Side-chain swaps in a minibinder against a YpoC-like protein

The target is the YpoC-like domain-containing protein from Salirhabdus.

Target sequence: MFKEVKAYIDDWKSHESELAECFRNKQLQYSEKEMIRQIKQFKTALYFCNEINPKENLKPSDVSEMEYRPVNILERLSFMEERPNHYHSFIQLRECFHELEKIYARAKVMKQRKGI

Starting binder sequence: RRFRFDADNPDEYERILRRLERVVRRTGFLDDDGRISRRLKRKIRRIFDEYGVGPDDKRFFYWYAYIFYVRRRRSRRGRRRRFREFDFDELFR

Modelled complex:
Amino acid sequence: MFKEVKAYIDDWKSHESELAECFRNKQLQYSEKEMIRQIKQFKTALYFCNEINPKENLKPSDVSEMEYRPVNILERLSFMEERPNHYHSFIQLRECFHELEKIYARAKVMKQRKGI
Amino acid sequence: RRFRFDADNPDEYERILRRLERVVRRTGFLDDDGRISRRLKRKIRRIFDEYGVGPDDKRFFYWYAYIFYVRRRRSRRGRRRRFREFDFDELFR
């Protein structure tokens, strides 16, 4: 589970620029579809980063179990899911993936120090 | 009379984000009590006035500024400080 997080981050990075361009060109149907896909991937990667089996909806009880999470993540996910076809949701998701990448790198170092 | 922030224009978002980053870099975000500093609020409000940012978008921009602040501090200092969940509703009361 934990090692799979990198693949999700890499998939986001490989699609980020195209998605931004789709928003700029008002290709909002494609933008919405890709945003929904990437939000789902982010949630899965967040669960994997904490070695928790993915669930469809992130609940407060799930977040309480996570040692590694972005600040205010439940509120930020709700914000993105409400308007996935808005550019502000793209910006929020970009920040979430950037934070997840740093969290993953830190967690990886901690596991190596503990001999995991 | 004036230009209003165009929430459908990605370039306007990105311009405001760059301005917010500069202000946070120079000013920080939180005071000693862990609240948004008065100096930062004043500078951000000037940005909002300049671009005509309406109330529906202000919360998002404060979120961005705080997230940038948190990310920058951890990256530069390497500290093991946990940043607490922030209640942005208090900005609008």
């Amino acid at each position: 589970m934990f090692k799979e997080v990198k693949a999700y981050i890499d998939d986001w990075k490989s699609h980020e620029s195209e998605l931004a361009e789709c928003f700029r060109n008002k290709q909002l149907q494609y933008s919405e579809k890709e945003m929904i896909r990437q939000i789902k991937q982010f949630k899965t990667a967040l669960y994997f980063c904490n070695e928790i089996n993915p669930k469809e909806n992130l609940k407060p009880s799930d977040v309480s179990e996570m040692e590694y999470r972005p600040v205010n993540i439940l509120e930020r996910l709700s914000f993105m899911e409400e308007r996935p076809n808005h550019y502000h949701s793209f910006i929020q998701l970009r920040e979430c993936f950037h934070e997840l990448e740093k969290i993953y790198a830190r967690a990886k170092v901690m596991k190596q120090r503990k001999g995991i | 009379r004036r230009f209003r922030f165009d929430a459908d224009n990605p370039d306007e978002y990105e311009r405001i984000l760059r301005r917010l980053e500069r202000v946070v870099r120079r000013t920080g975000f939180l005071d000693d009590d862990g609240r948004i500093s008065r100096r930062l609020k004043r500078k951000i409000r000037r940005i909002f006035d300049e671009y005509g940012v309406g109330p529906d978008d202000k919360r998002f921009f404060y979120w961005y500024a705080y997230i940038f602040y948190v990310r920058r501090r951890r990256s530069r200092r390497g500290r093991r400080r946990r940043f607490r969940e922030f209640d942005f509703d208090e900005l609008f009361r």

Every structure here is a computed model of binder and target together, and every outcome is a prediction drawn from those models, not a measurement.

Q: With the starting binder as the parent, what does Trp63Glu do in its third helix?

A: The modelled interface deteriorates. Trp63 lies against the target's Glu75 and Phe79. Glutamate gives up that packing and, although it hydrogen bonds to the target's Gln92, brings a negative charge close to Glu75. Losing a broad aromatic surface while adding repulsion probably costs more than the new bond returns. The parent stays.

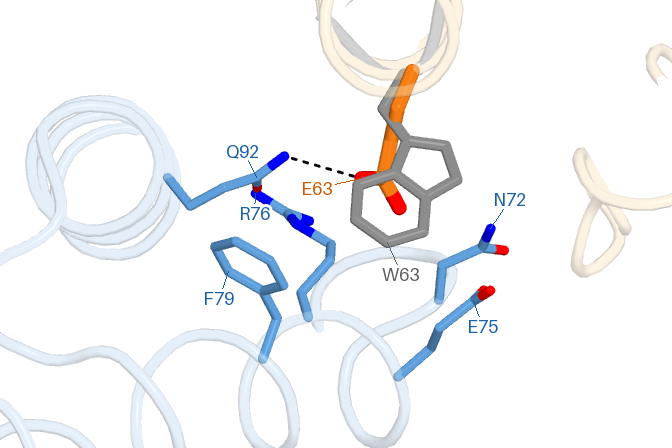
Trp63Glu is shown with the old side chain in gray, the new one in orange, and target residues, including Glu75, Phe79 and Gln92, in blue. Each close-up shows one of several predicted models, with close polar atoms joined by dashes; a bond that most other predictions lack is treated as absent in the text.

Q: What if Phe60Ile, in helix 3, is combined with Glu85Asn, in the loop that follows?

A: The pair is predicted to be severely damaging. Phe60 touches the target's Phe79, His88 and Ile91, whereas isoleucine misses Ile91. Asn85 keeps the glutamate's packing against target Asn72 and the hydrogen bond to its backbone, but loses target Val71 and carries no charge. Either swap could be responsible, and these modest contact changes do not fully explain so large a drop. Both are discarded.

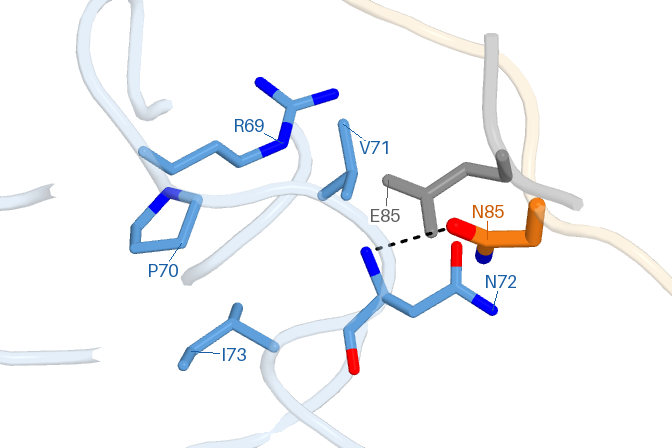
Glu85Asn is shown beside the target stretch from Arg69 to Ile73.

Q: How does the binder fare with Arg71Asp in helix 3 and Glu85Asp in the loop?

A: The modelled interface improves. Arg71 forms a salt bridge with the target's Glu95 and rests against His98 and Lys102. Aspartate reverses the charge and pairs with Lys102 instead. Asp85, one carbon shorter than glutamate, lets go of target Val71, keeps its hold on Asn72 and gains a salt bridge with Arg69. Each acid thus finds a basic partner, a plausible source of the gain, though their shares cannot be separated. This design becomes the parent.

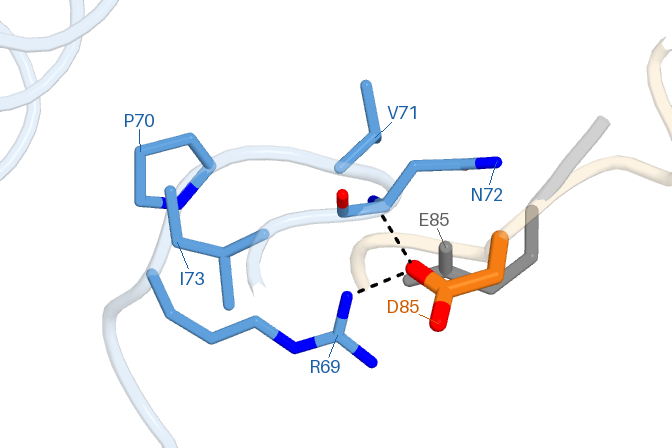
Glu85Asp appears with target residues including Arg69, Val71 and Asn72.

Q: What comes of Arg79Trp, in the loop after helix 3?

A: This swap is predicted to be damaging. Neither arginine nor tryptophan makes lasting contact with the target here. Further along the binder, Phe86 stops packing against target Asn72, but the contacts offer no direct explanation for the result. The parent keeps Arg79.

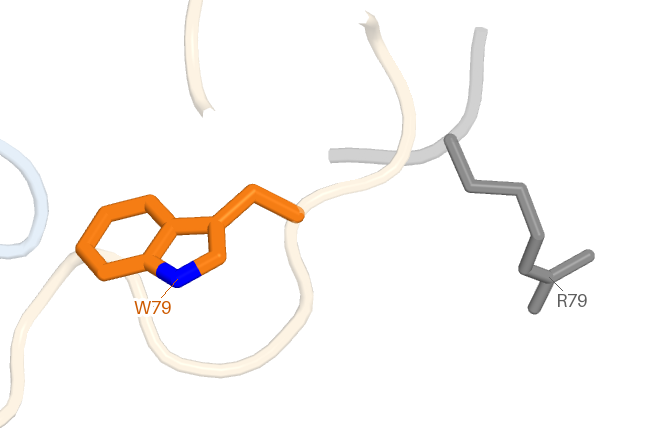
Arg79Trp is shown with the old binder laid onto the new pose and no target residue near enough to draw.

Q: And Ser75Tyr, in helix 3?

A: The modelled interface holds level. Serine has no stable partner, while the much larger tyrosine reaches the target's Lys102, Ile103 and Arg106. The binder's Val70 also meets target Val71, and its Arg74 hydrogen bonds to the backbone of target Arg69. Touching more of the target does not necessarily strengthen predicted binding, and the swap is not kept.

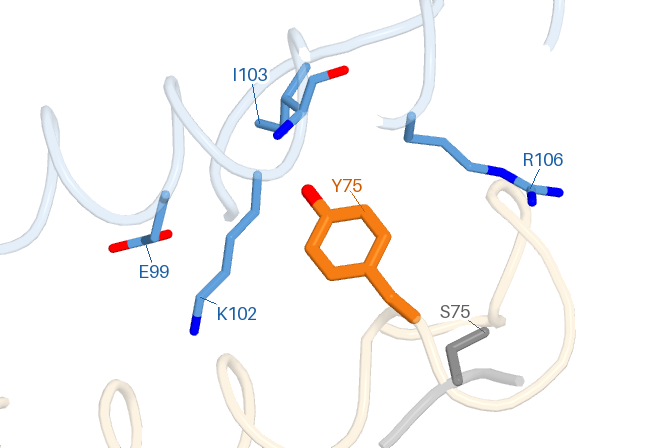
Ser75Tyr is drawn with the target's Glu99, Lys102, Ile103 and Arg106.

Q: What happens with Pro10Leu in helix 1 together with Ile67Trp in helix 3?

A: The modelled interface deteriorates sharply. Leucine touches the same target residues as proline, Phe23, Arg24 and Tyr87, and tryptophan lies against target Arg76 as isoleucine does. The losses fall on other binder residues: Asp8 loses its backbone hydrogen bond to target Lys26, Phe60 leaves target Phe79, and Trp63 leaves target Arg76. The bulky tryptophan may displace its neighbours, or removing proline may loosen the start of helix 1. Neither swap goes forward.

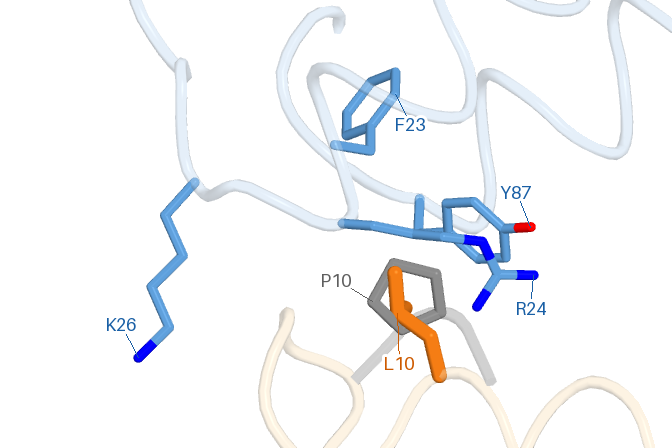
Pro10Leu is shown among the target's Phe23, Arg24, Lys26 and Tyr87.

Q: In helix 2, what is the effect of Ile44Val?

A: It is predicted to be tolerated. Position 44 has no consistent contact with the target before or after, so trimming a methyl group presumably matters little. Some contacts come and go elsewhere without a net benefit, and the parent is unchanged.

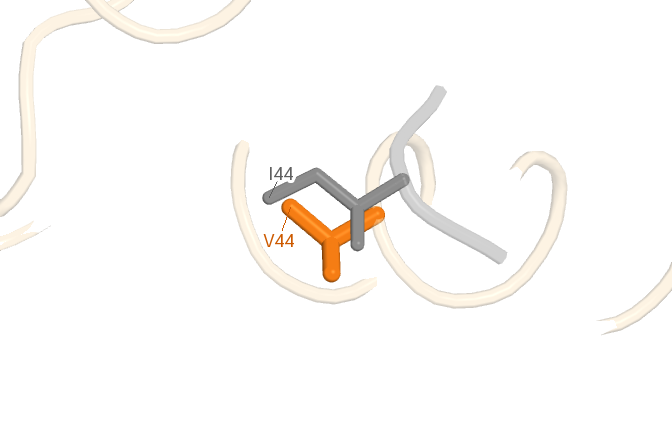
Ile44Val is shown with no target residue close enough to draw.

Q: How about Arg84Ile, in the loop after helix 3?

A: The modelled interface is about as good as before. Arginine only grazes the target's Val71, and isoleucine only grazes Val71 and Asn72. The position seems too peripheral for a hydrophobic side chain to bury much surface. Arg84 stays.

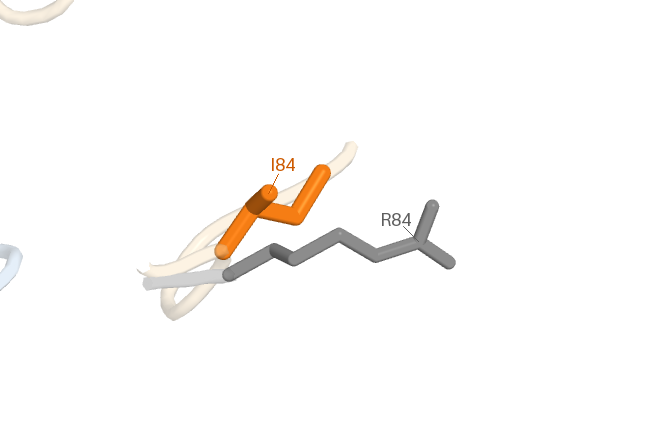
Arg84Ile appears without target residues, none being near enough to draw.

Q: What follows from Asp8Leu, in the loop before helix 1, plus Glu14Arg, within that helix?

A: Together they are predicted to be highly damaging. Glu14 hydrogen bonds to the target's Tyr87 and forms a salt bridge with Arg94, while arginine retains only packing against Tyr87. Leu8 touches target His86, but the backbone hydrogen bond to target Lys26 is gone. The binder's Pro10 and Asp11 also lose target Arg24, breaking another salt bridge. Removing two acids and adding a base probably suits this positively charged part of the target poorly, though the blame cannot be divided. The parent stands.

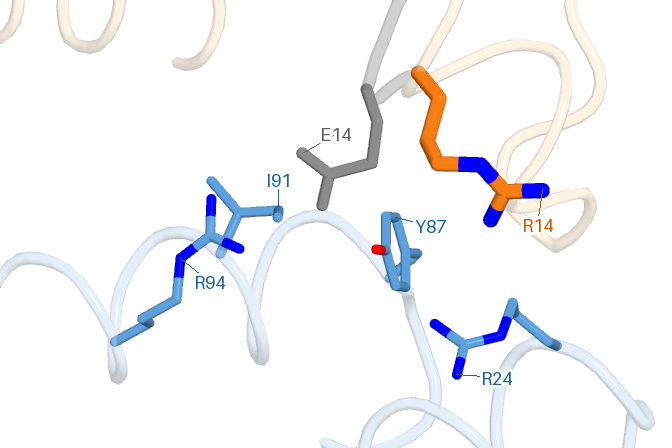
Glu14Arg is drawn with the target's Arg24, Tyr87, Ile91 and Arg94.

Q: Back in the loop after helix 3, what does Arg79Asn do?

A: Asparagine is predicted to be tolerated. Like arginine, it has no settled contact with the target. Elsewhere the binder's Asp71 gains a hydrogen bond to target His98, and its Arg74 a salt bridge with target Glu99, to no overall advantage. The earlier result with tryptophan therefore seems unlikely to reflect a need for positive charge here. The swap is not adopted.

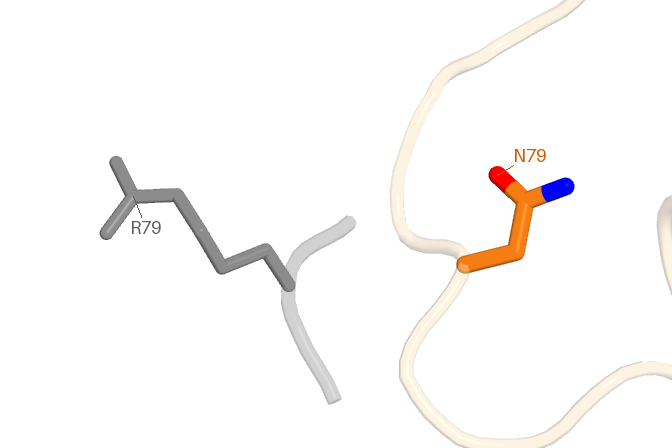
Arg79Asn is shown with the old binder superimposed on the new pose and no target residue within drawing range.

Q: Suppose Leu17Lys in helix 1 comes with Phe60Leu in helix 3. What then?

A: The modelled interface deteriorates. Leu17 and Phe60 both rest against the target's Ile91, and neither replacement does. Leu60 still touches target Phe79 and His88, while Lys17 puts a positive charge near target Arg94. Exchanging a hydrophobic contact for repulsion is a plausible cost, although the lysine is not tested alone. Both swaps are dropped.

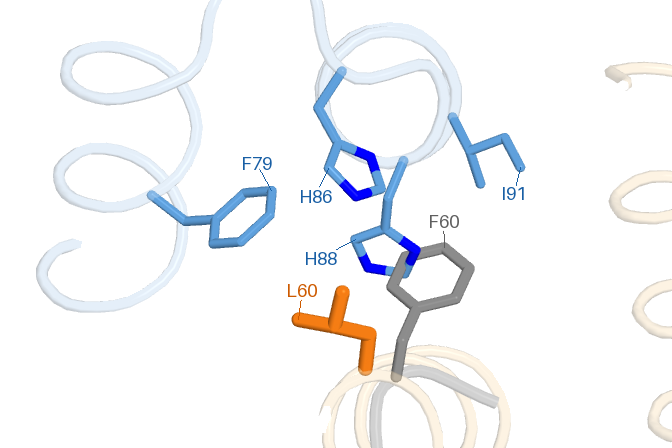
Phe60Leu is shown with the target's Phe79, His86, His88 and Ile91.

Q: Where does Arg72Thr, in helix 3, leave the design?

A: The modelled interface is essentially no better or worse. The binder's Arg72 merely brushes target His98 and Lys102, and the shorter threonine makes no persistent contact, so there is apparently little to lose. The parent remains as it is.

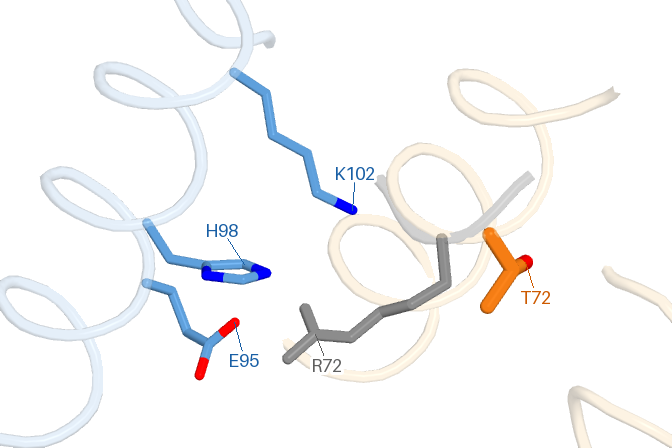
Arg72Thr appears with the target's Glu95, His98 and Lys102.

Q: What of Asp71Arg, restoring the original helix 3 residue, alongside Phe83Val in the following loop?

A: The combination is predicted to be tolerated. Arg71 gives up the aspartate's salt bridge with target Lys102 and sits close to that like charge, but it recovers the bridge with target Glu95 and hydrogen bonds to His98. Val83 packs against target Val71, which phenylalanine hardly reaches. With both acids and bases nearby, position 71 seems able to use either charge. This hints that Asp85 matters more in the earlier gain, though Val83 could be compensating here. Neither swap is kept.

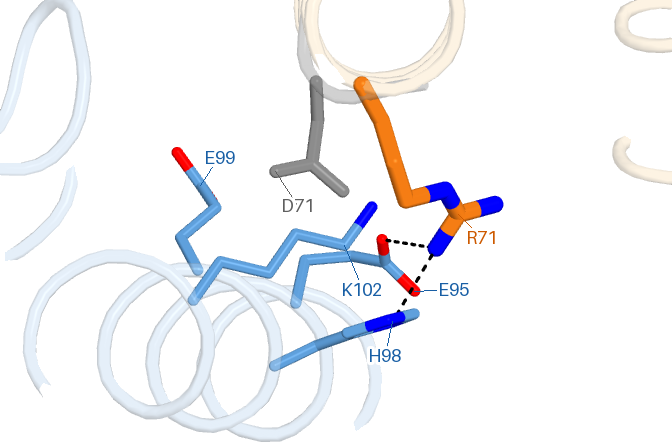
Asp71Arg is drawn with the target's Glu95, His98, Glu99 and Lys102.

Q: What results from Tyr13Phe in helix 1 with Asp71Ser in helix 3?

A: The modelled interface neither improves nor deteriorates appreciably. Phenylalanine preserves the tyrosine's packing against the target's Tyr87, His88 and Ile91, suggesting that the ring does most of the work. Ser71 loses the salt bridge with target Lys102 and touches Glu99 instead, while the binder's Asp57 gains a hydrogen bond to target His88. The bridge again looks dispensable, but the design does not replace the parent.

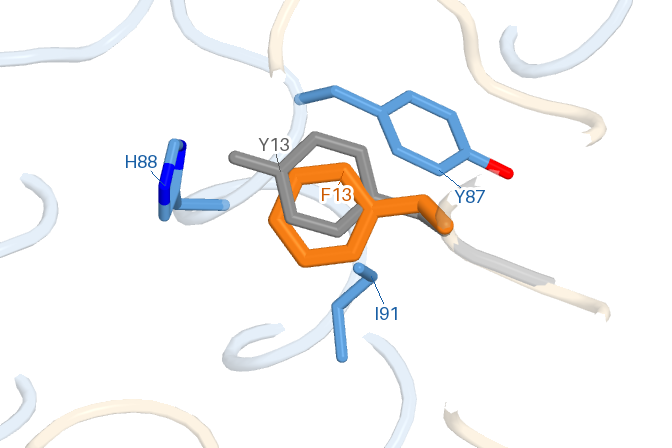
Tyr13Phe is shown beside the target's Tyr87, His88 and Ile91.

Q: What does Phe60Pro do in helix 3?

A: It is predicted to be advantageous. Proline keeps contact with the target's Phe79 and His88, loses Ile91, and adds a hydrogen bond from its backbone to target Gln92. Target His88 also gains packing from the binder's Ala7 and hydrogen bonds from Tyr13 and Asp57, although some packing against target Phe23, Asn72 and Tyr87 is lost.

Proline often disrupts a helix but can fit near its beginning, and here its compact ring may let the binder settle differently around His88. Isoleucine and leucine also lose Ile91, so that loss alone is unlikely to explain their designs, each of which carries a second swap. This design becomes the parent.

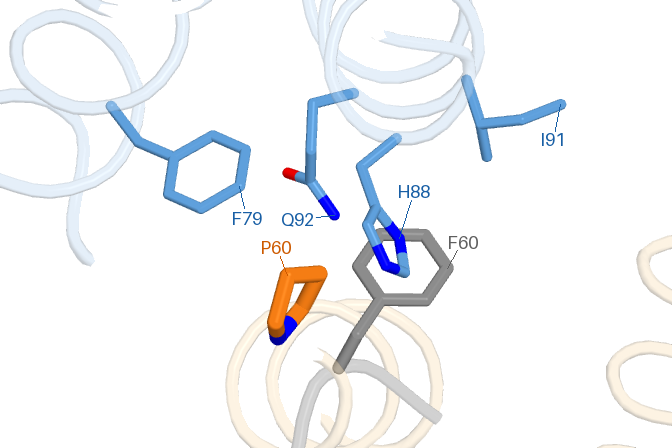
Phe60Pro appears with the target's Phe79, His88, Ile91 and Gln92.

Q: How does this parent respond to Ile67Ala in helix 3 and Arg79Trp in the following loop?

A: The pair is predicted to be tolerated. Ile67 packs against the target's Arg76 and Glu99, which alanine only skims, while the binder's Val70 and Asp71 pick up packing against target Val71 and Lys102, respectively. In this parent Arg79 lies near target Arg113, and tryptophan removes that repulsion without finding a partner. Such relief might offset the lost packing, and might be why Arg79Trp fares differently than before. The swaps are not carried forward.

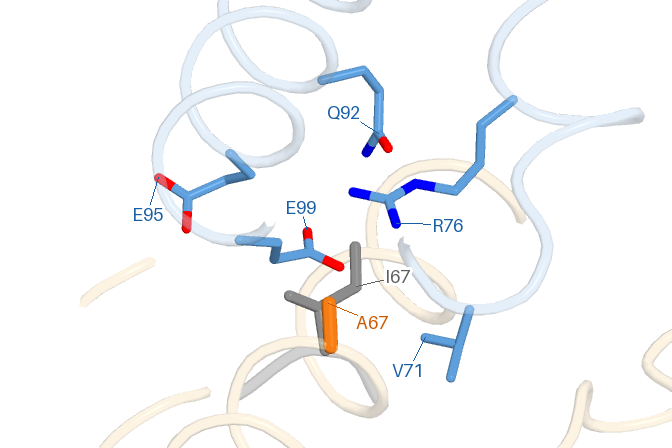
Ile67Ala is shown with target residues including Val71, Arg76 and Glu99.

The best design overall carries Phe60Pro, Arg71Asp and Glu85Asp, and its modelled interface is greatly improved over the start and confidently predicted.

Its sequence: RRFRFDADNPDEYERILRRLERVVRRTGFLDDDGRISRRLKRKIRRIFDEYGVGPDDKRPFYWYAYIFYVDRRRSRRGRRRRFRDFDFDELFR

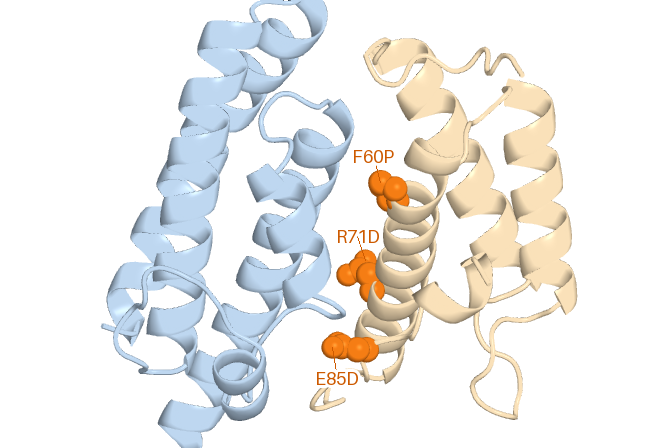
The whole final complex is shown with the target in pale blue, the binder in pale orange, and the side chains that differ from the start as orange spheres.

The predictions favor a binder that covers the target's Phe79, Tyr87, His88 and Ile91 with rings and hydrophobic side chains: Pro10, an aromatic residue at 13, Leu17, Pro60, Trp63 and Tyr64. Single swaps support proline over phenylalanine at 60 and tryptophan over glutamate at 63. Hydrogen bonds to target His88 and Gln92 accompany this packing.

Around that patch, the models favor matched charges, with binder Asp11 facing target Arg24, binder Arg59 facing target Glu75, and binder Asp85 reaching both target Arg69 and the backbone of Asn72. Binder Asp71 pairs with target Lys102, although designs with arginine or serine there do about as well. The swaps tried at binder positions 44, 72, 75 and 84 bring no predicted gain.

The predictions argue against an acid at binder position 63 and, on the evidence of paired swaps, against bases at 14 or 17 near target Arg94, leucine at 8 or 10, tryptophan at 67, and asparagine in place of the acid at 85.